Target, a metalloregulator of the ArsR/SmtB transcription factor family: MRIFDILGDPVRRRILELLGTREMSAGELVEAIRGEFGISQPAVSQHLRVLREGGLSVVRAEAQRRLYTLRAEPLAEIEAWLAGFHTKPAKASDKKLRKEAKHGKKRKKHKAALAHLPKVPKRRKSKS

Starting design, a 63-residue minibinder: SMLESFRRFLKSLKADRGGKDPDISFLLDIIDEFRETEDEKERERLARDIGIAGLRVIRRTFQ

Folding the sequences together gives this model.
């Protein structure tokens, strides 16, 4: 299952949010998620399986319980992938299309929306 | 592609939030425009916008 399919489910997103704050047992996760979403314990357990198999959590045995910890690496990879859009070098002049583009109007809309976003990191590769 | 999977995720996320999230709507719009634009400078600008807006949505969703 692709990472964005895993993250597309609101229950799984909530589980990841909880694990972002601390290590949690299966019982703690089941209790929190059943109370919040009103789904069955087997449904919660299946979400935990999908997250673990997708690389977003690890589990360890402690006595008679299983403790889940967030693996944030796939989320960091998504952020790095998005940051890559900012650092992509402009293509060579061959890709400067010589066609006349006839679309000046939409730029105002995009520019206004971006005025409220934080700047992307300043550390750019010195080579492009 | 990764961008198409991201687009599908954003549509699902927007639906889960009642379809009213302006940050997600803006991001979907510029992804669609990026896919159709041939002008290199415009594509570079749109790509940068996708990265910036995408990071905002991801961080807000998973913080």
């Amino acid at each position: 299952m692709r990472i964005f399919d895993i993250l597309g489910d609101p229950v799984r997103r909530r589980i990841l949010e909880l694990l972002g704050t601390r290590e949690m047992s299966a019982g703690e996760l089941v209790e929190a998620i059943r109370g919040e979403f009103g789904i069955s314990q087997p449904a919660v357990s299946q979400h935990l399986r999908v997250l673990r198999e997708g690389g977003l959590s690890v589990v360890r045995a402690e006595a008679q319980r299983r403790l889940y910890t967030l693996r944030a690496e796939p989320l960091a990879e998504i952020e790095a992938w998005l940051a890559g859009f900012h650092t992509k070098p402009a293509k060579a002049s061959d890709k400067k299309l010589r066609k006349e583009a006839k679309h000046g109007k939409k730029r105002k809309k995009h520019k206004a929306a971006l005025a409220h976003l934080p700047k992307v990191p300043k550390r750019r590769k010195s080579k492009s | 592609s990764m961008l198409e999977s991201f687009r599908r995720f954003l549509k699902s996320l927007k639906a889960d939030r009642g379809g009213k999230d302006p940050d997600i709507s803006f991001l979907l719009d510029i992804i669609d425009e990026f896919r159709e634009t041939e002008d290199e400078k415009e594509r570079e600008r749109l790509a940068r916008d996708i990265g910036i807006a995408g990071l905002r949505v991801i961080r807000r969703t998973f913080q």

The site is a largely helical, hydrophobic surface formed by target Phe4, Leu7, Leu75, Ile78, Trp81, Leu82 and Phe85, with charges at target Arg2, Arg13 and Glu79. The binder meets it mainly through its first and third helices. All structures and changes in binding described here are computed, not measured. Each variant is compared with the working design, the best so far, which at first is the starting design.

Phe6Arg, in the binder's first helix, comes out far behind in the prediction. The phenylalanine rests against target Phe4, Trp81 and Leu82, whereas with arginine the binder cannot be placed reliably. Burying a charge among these nonpolar side chains is the likely cost.

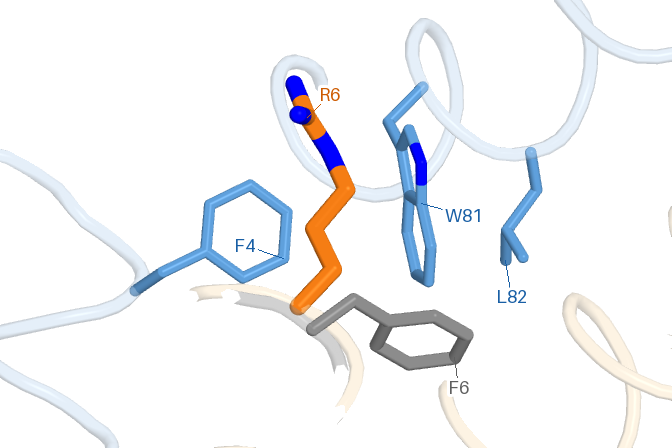
Phe6Arg with target Phe4, Trp81 and Leu82, showing the old side chain in gray, the new one in orange and target residues in blue. Here and below, any dashes link polar atoms that lie close in one sampled model; a bond that most other predictions lack is treated as absent in the text.

Arg45Gln, in the third helix, leaves predicted affinity about the same and is not kept. The arginine lies near target Arg107, a like charge, while the glutamine only grazes target Lys106 in a shifted pose. Removing the apparent repulsion brings no clear benefit.

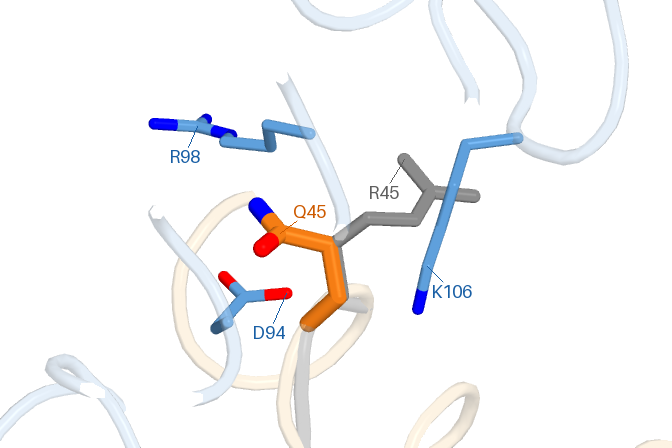
Arg45Gln near target Asp94, Arg98 and Lys106, with the old binder overlaid on the new pose.

Phe6Ile is predicted to destabilize the complex severely. The binder moves, and isoleucine still meets target Phe4 and Trp81 but no longer reaches Leu82. Hydrophobicity alone seems insufficient here, since a shorter, branched side chain cannot fill the space of the ring.

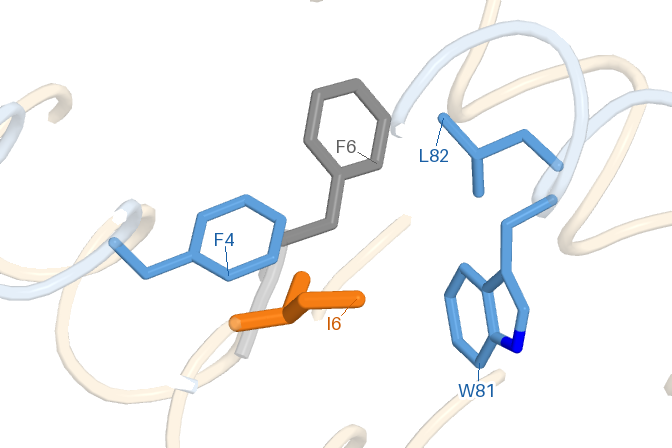
Phe6Ile with target Phe4, Trp81 and Leu82.

Phe62Gln, at the end of the third helix, comes out about level in the prediction. The ring touches target Leu7, Arg13 and Leu75, and glutamine retains only Leu75 as the pose adjusts. The contacts do not explain why this loss is tolerated. The working design keeps Phe62.

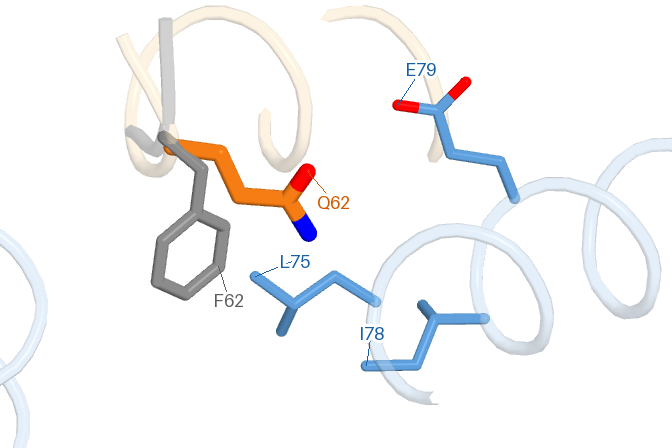
Phe62Gln near target Leu75, Ile78 and Glu79, with the old binder overlaid on the new pose.

With Ala47Glu, in the third helix, predicted affinity is essentially unchanged. Alanine only brushes target Phe85, while the longer glutamate lies against it. The added contact may be offset by placing a charge beside a nonpolar ring, and the replacement is dropped.

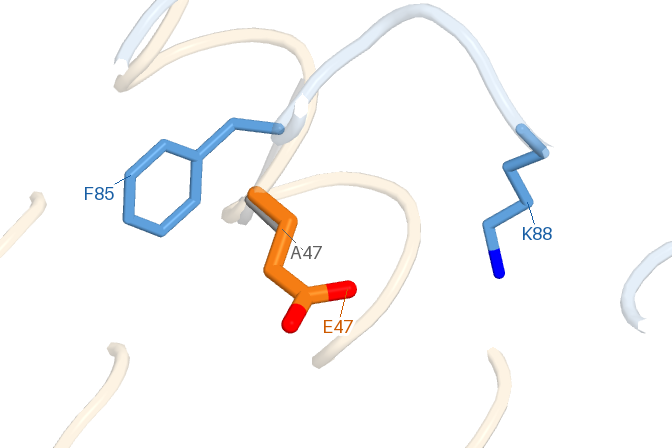
Ala47Glu near target Phe85 and Lys88, with the old binder overlaid on the new pose.

Ile50Leu, also in the third helix, comes out ahead in the prediction. Both side chains contact target Phe85, but with leucine the binder settles differently and its Phe34, in the second helix, reaches the same ring. Moving the branch point away from the backbone probably allows a closer fit around target Phe85, and leucine also generally suits a helix better. Leu50 enters the working design.

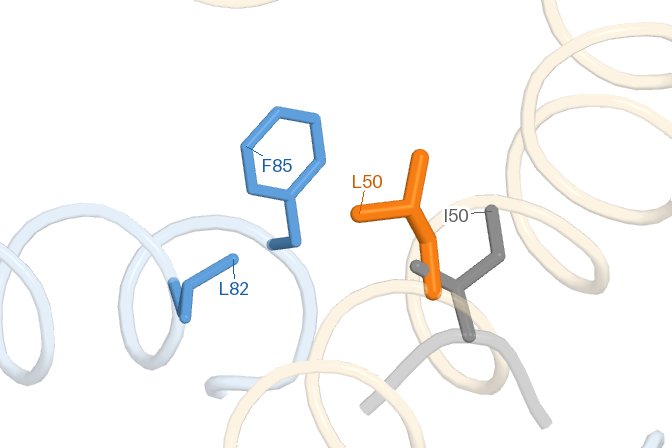
Ile50Leu with target Leu82 and Phe85.

Phe6Ile, now on the Leu50 background, gives a much lower predicted affinity. Again the position keeps target Phe4 and Trp81 and loses Leu82. Binder Leu3, Ser5 and Phe34 also lose their packing against target Trp81, Phe4 and Phe85, respectively. New hydrogen bonds, from binder Ser5 to target Asp5 and binder Ser12 to target Arg13, apparently cannot make up for the loosened hydrophobic core.

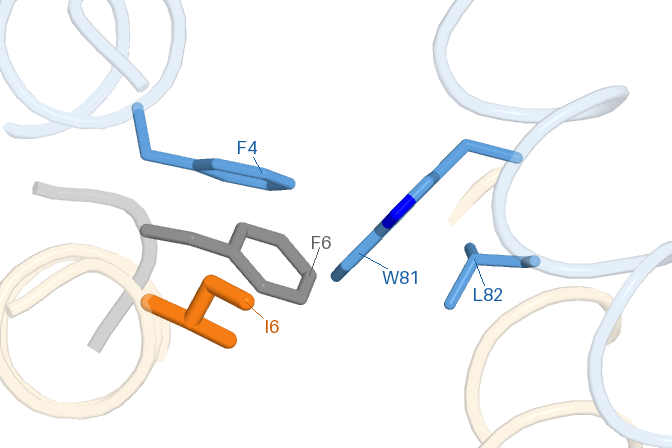
Phe6Ile on the Leu50 background, with target Phe4, Trp81 and Leu82.

Phe26Val, in the second helix, makes little difference to predicted affinity and is set aside. Although Phe26 touches target Leu114 in the starting model, it has no lasting target contact in the working design, and neither does valine.

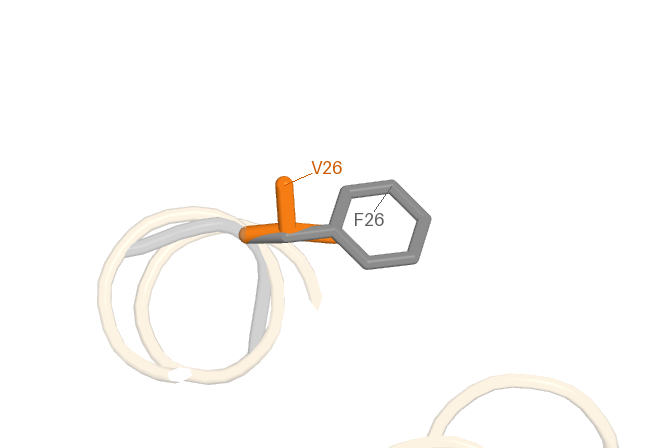
Phe26Val, with the old binder overlaid on the new pose and no target residue close enough to draw.

Phe6Gln falls far behind in the prediction. Glutamine touches target Phe4 and Trp81 but misses Leu82. Binder Met2 comes away from both target rings, and binder Ser5 from target Phe4, while the hydrogen bonds to target Asp5 and Arg13 appear again. Charged, aliphatic and neutral polar replacements have all fared badly, which suggests that this pocket needs the size and flat shape of the ring.

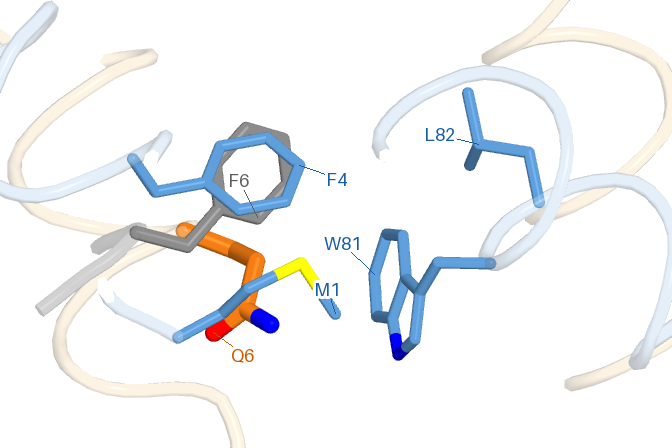
Phe6Gln with target Met1, Phe4, Trp81 and Leu82.

Phe9Leu, one turn along the first helix, is roughly neutral in the prediction and is not adopted. Leucine holds on to target Phe4 and Leu7 but gives up Gly8. Elsewhere, binder Ser12 gains a hydrogen bond to target Arg13, and binder Arg59 leans against target Glu79. A smaller hydrophobic residue seems adequate here, perhaps helped by those gains.

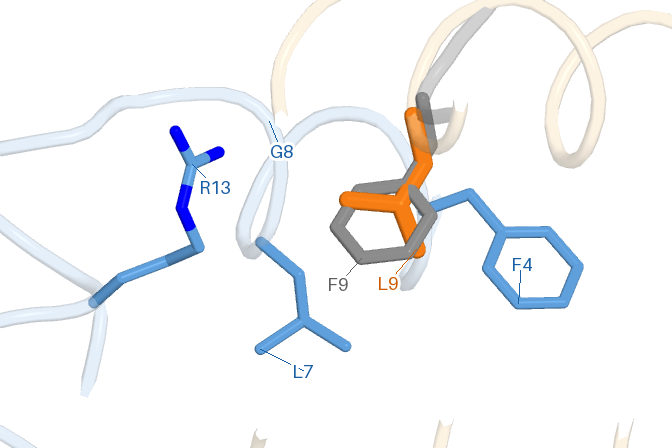
Phe9Leu near target Phe4, Leu7, Gly8 and Arg13, with the old binder overlaid on the new pose.

Met2Val, early in the first helix, is predicted neither to stabilize nor to destabilize the complex appreciably. Valine preserves the contacts with target Phe4 and Trp81 and adds target Met1, while binder Ser12 gains contacts with target Gly8 and Arg13. These additions bring no clear advantage, so Met2 stays.

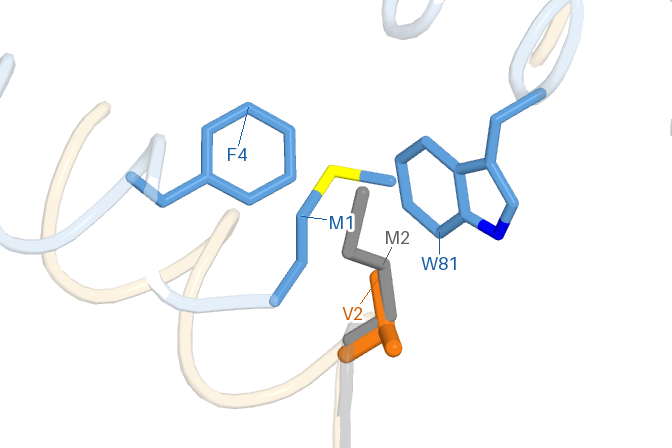
Met2Val near target Met1, Phe4 and Trp81, with the old binder overlaid on the new pose.

Ser1Arg, at the binder's N terminus, lowers predicted affinity. Neither residue makes a persistent contact with the target, so the contacts do not explain the result. Repulsion from nearby target Arg2 is one possibility.

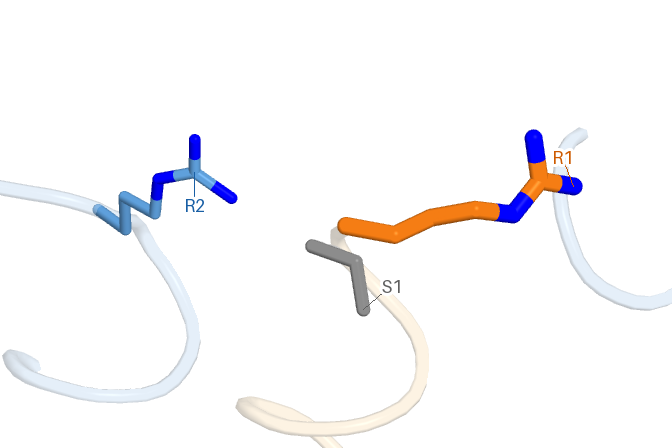
Ser1Arg near target Arg2, with the old binder overlaid on the new pose.

Ser5Thr, in the first helix, is predicted to destabilize the complex. Serine and threonine both lie against target Phe4, leaving no obvious cause in the contacts. The binder does shift, and threonine's branching next to the backbone may fit this helical position less well.

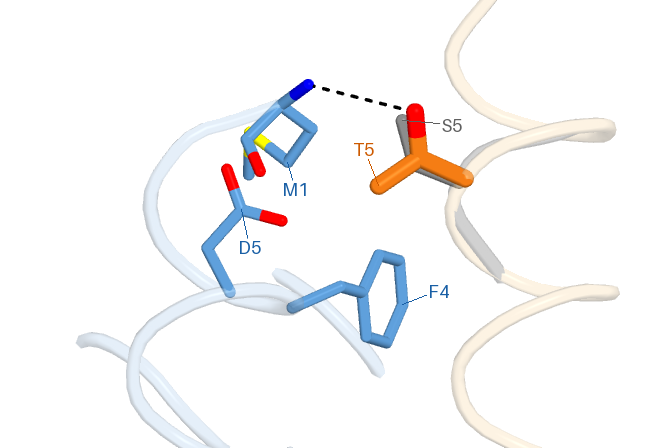
Ser5Thr near target Met1, Phe4 and Asp5, with the old binder overlaid on the new pose.

Phe34Tyr, in the second helix, roughly ties with the working design in the prediction and is not kept. Either ring rests on target Phe85, and the added hydroxyl appears to contribute little.

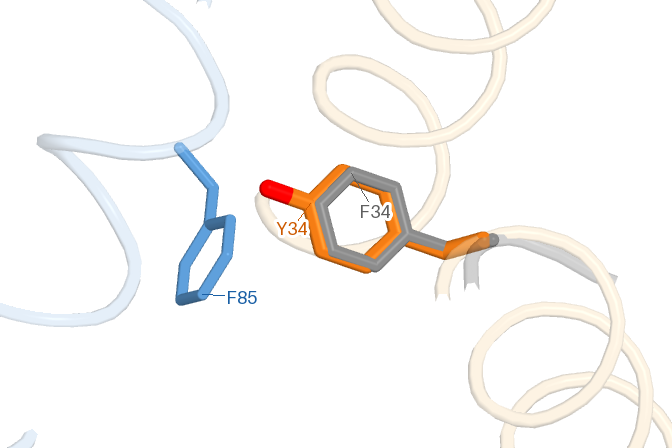
Phe34Tyr near target Phe85, with the old binder overlaid on the new pose.

Met2Gln leaves predicted affinity about where it is. Glutamine, similar in length to methionine, covers the same target Phe4 and Trp81. Together with the valine variant, this suggests an edge position that accepts varied chemistry. The working design retains methionine.

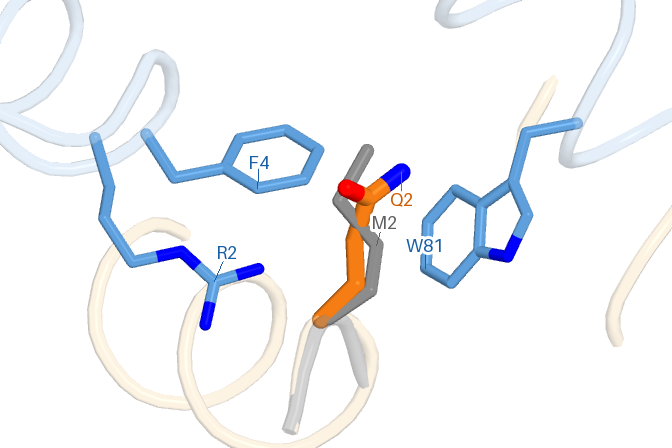
Met2Gln near target Arg2, Phe4 and Trp81, with the old binder overlaid on the new pose.

Ser5Asp, in the first helix, is predicted to stabilize the complex. Aspartate maintains the contact with target Phe4 and adds a salt bridge to target Arg2. That charge pair, which neither serine nor threonine can form, is the likely source of the gain. Binder Asp5 joins Leu50 in the working design.

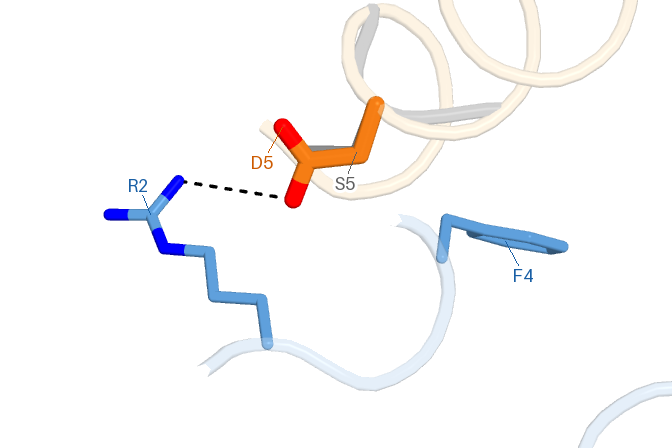
Ser5Asp near target Arg2 and Phe4, with the old binder overlaid on the new pose.

Glu36Ala, in the second helix, comes out about even in the prediction and is left out. Neither side chain engages the target consistently, so this negative charge seems to matter little to the interface.

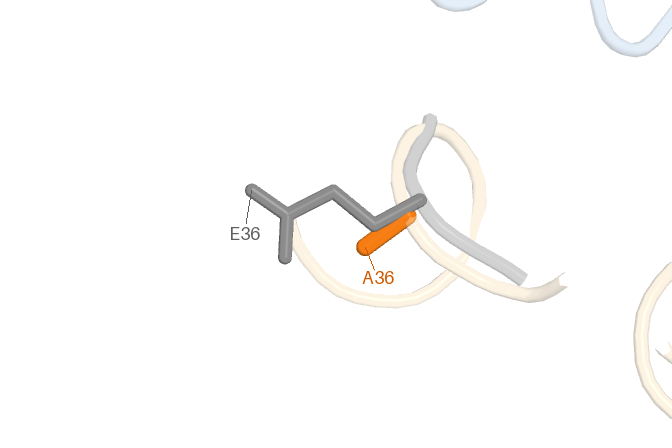
Glu36Ala, with the old binder overlaid on the new pose and no target residue close enough to draw.

With Asp29Gln, in the same helix, predicted affinity hardly moves. The position lies away from the target before and after the replacement, and the aspartate stays.

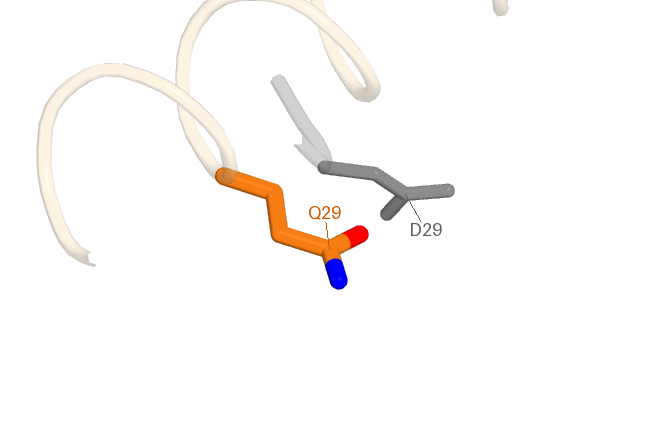
Asp29Gln, with no target residue close enough to draw.

Gln63Phe, at the binder's C terminus, has no clear effect on predicted affinity and is not adopted. Glutamine has no stable partner on the target, whereas phenylalanine lies against target Leu75 and Glu79, and binder Arg59 also gains packing with that glutamate. The cost of ordering a flexible chain end may cancel the benefit.

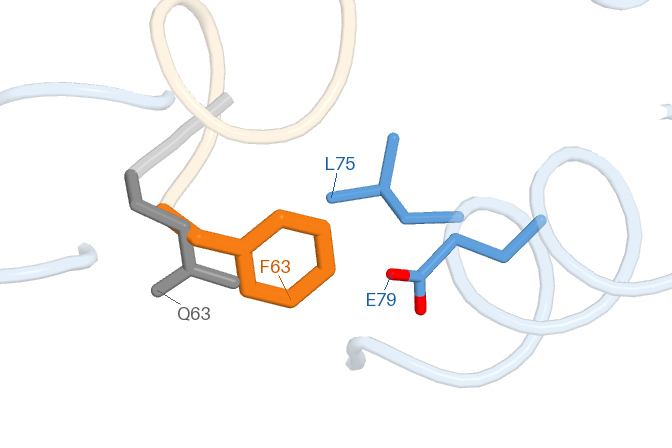
Gln63Phe with target Leu75 and Glu79.

The best design overall carries Ser5Asp + Ile50Leu. Its predicted affinity is higher than that of the starting design, and its interface is modelled with confidence.

Final design: SMLEDFRRFLKSLKADRGGKDPDISFLLDIIDEFRETEDEKERERLARDLGIAGLRVIRRTFQ

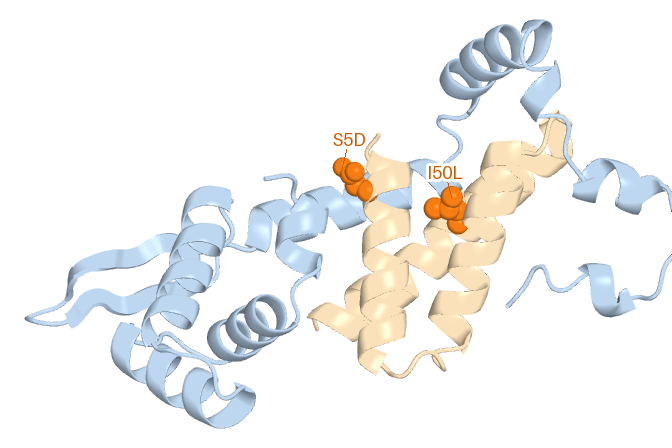
The whole final complex, with the target in pale blue, the binder in pale orange and the side chains of binder Asp5 and Leu50 as orange spheres.

The predictions favor a binder that fills the target's hydrophobic surface closely and pairs with the charges around it. The strongest preference is for phenylalanine at binder position 6, spanning target Phe4, Trp81 and Leu82. Leucine is favored over isoleucine at binder position 50, where it shares target Phe85 with an aromatic residue at position 34. At binder position 5, aspartate is favored opposite target Arg2.

In the final model, binder Leu3 covers target Trp81, and binder Leu55 and Ile58 flank target Leu82. Binder Arg8, Asp16 and Arg59 form salt bridges with target Asp5, Arg13 and Glu79, respectively. No variant tests these positions, so their importance is only inferred. Binder positions 2, 9, 47 and 62 touch the target but tolerate the replacements tried.

The predictions disfavor giving up the ring at binder position 6, even for the hydrophobic isoleucine, and they also disfavor threonine at position 5 and arginine at position 1. They show little to gain from extra contact at the binder's C terminus or from the replacements tried away from the interface.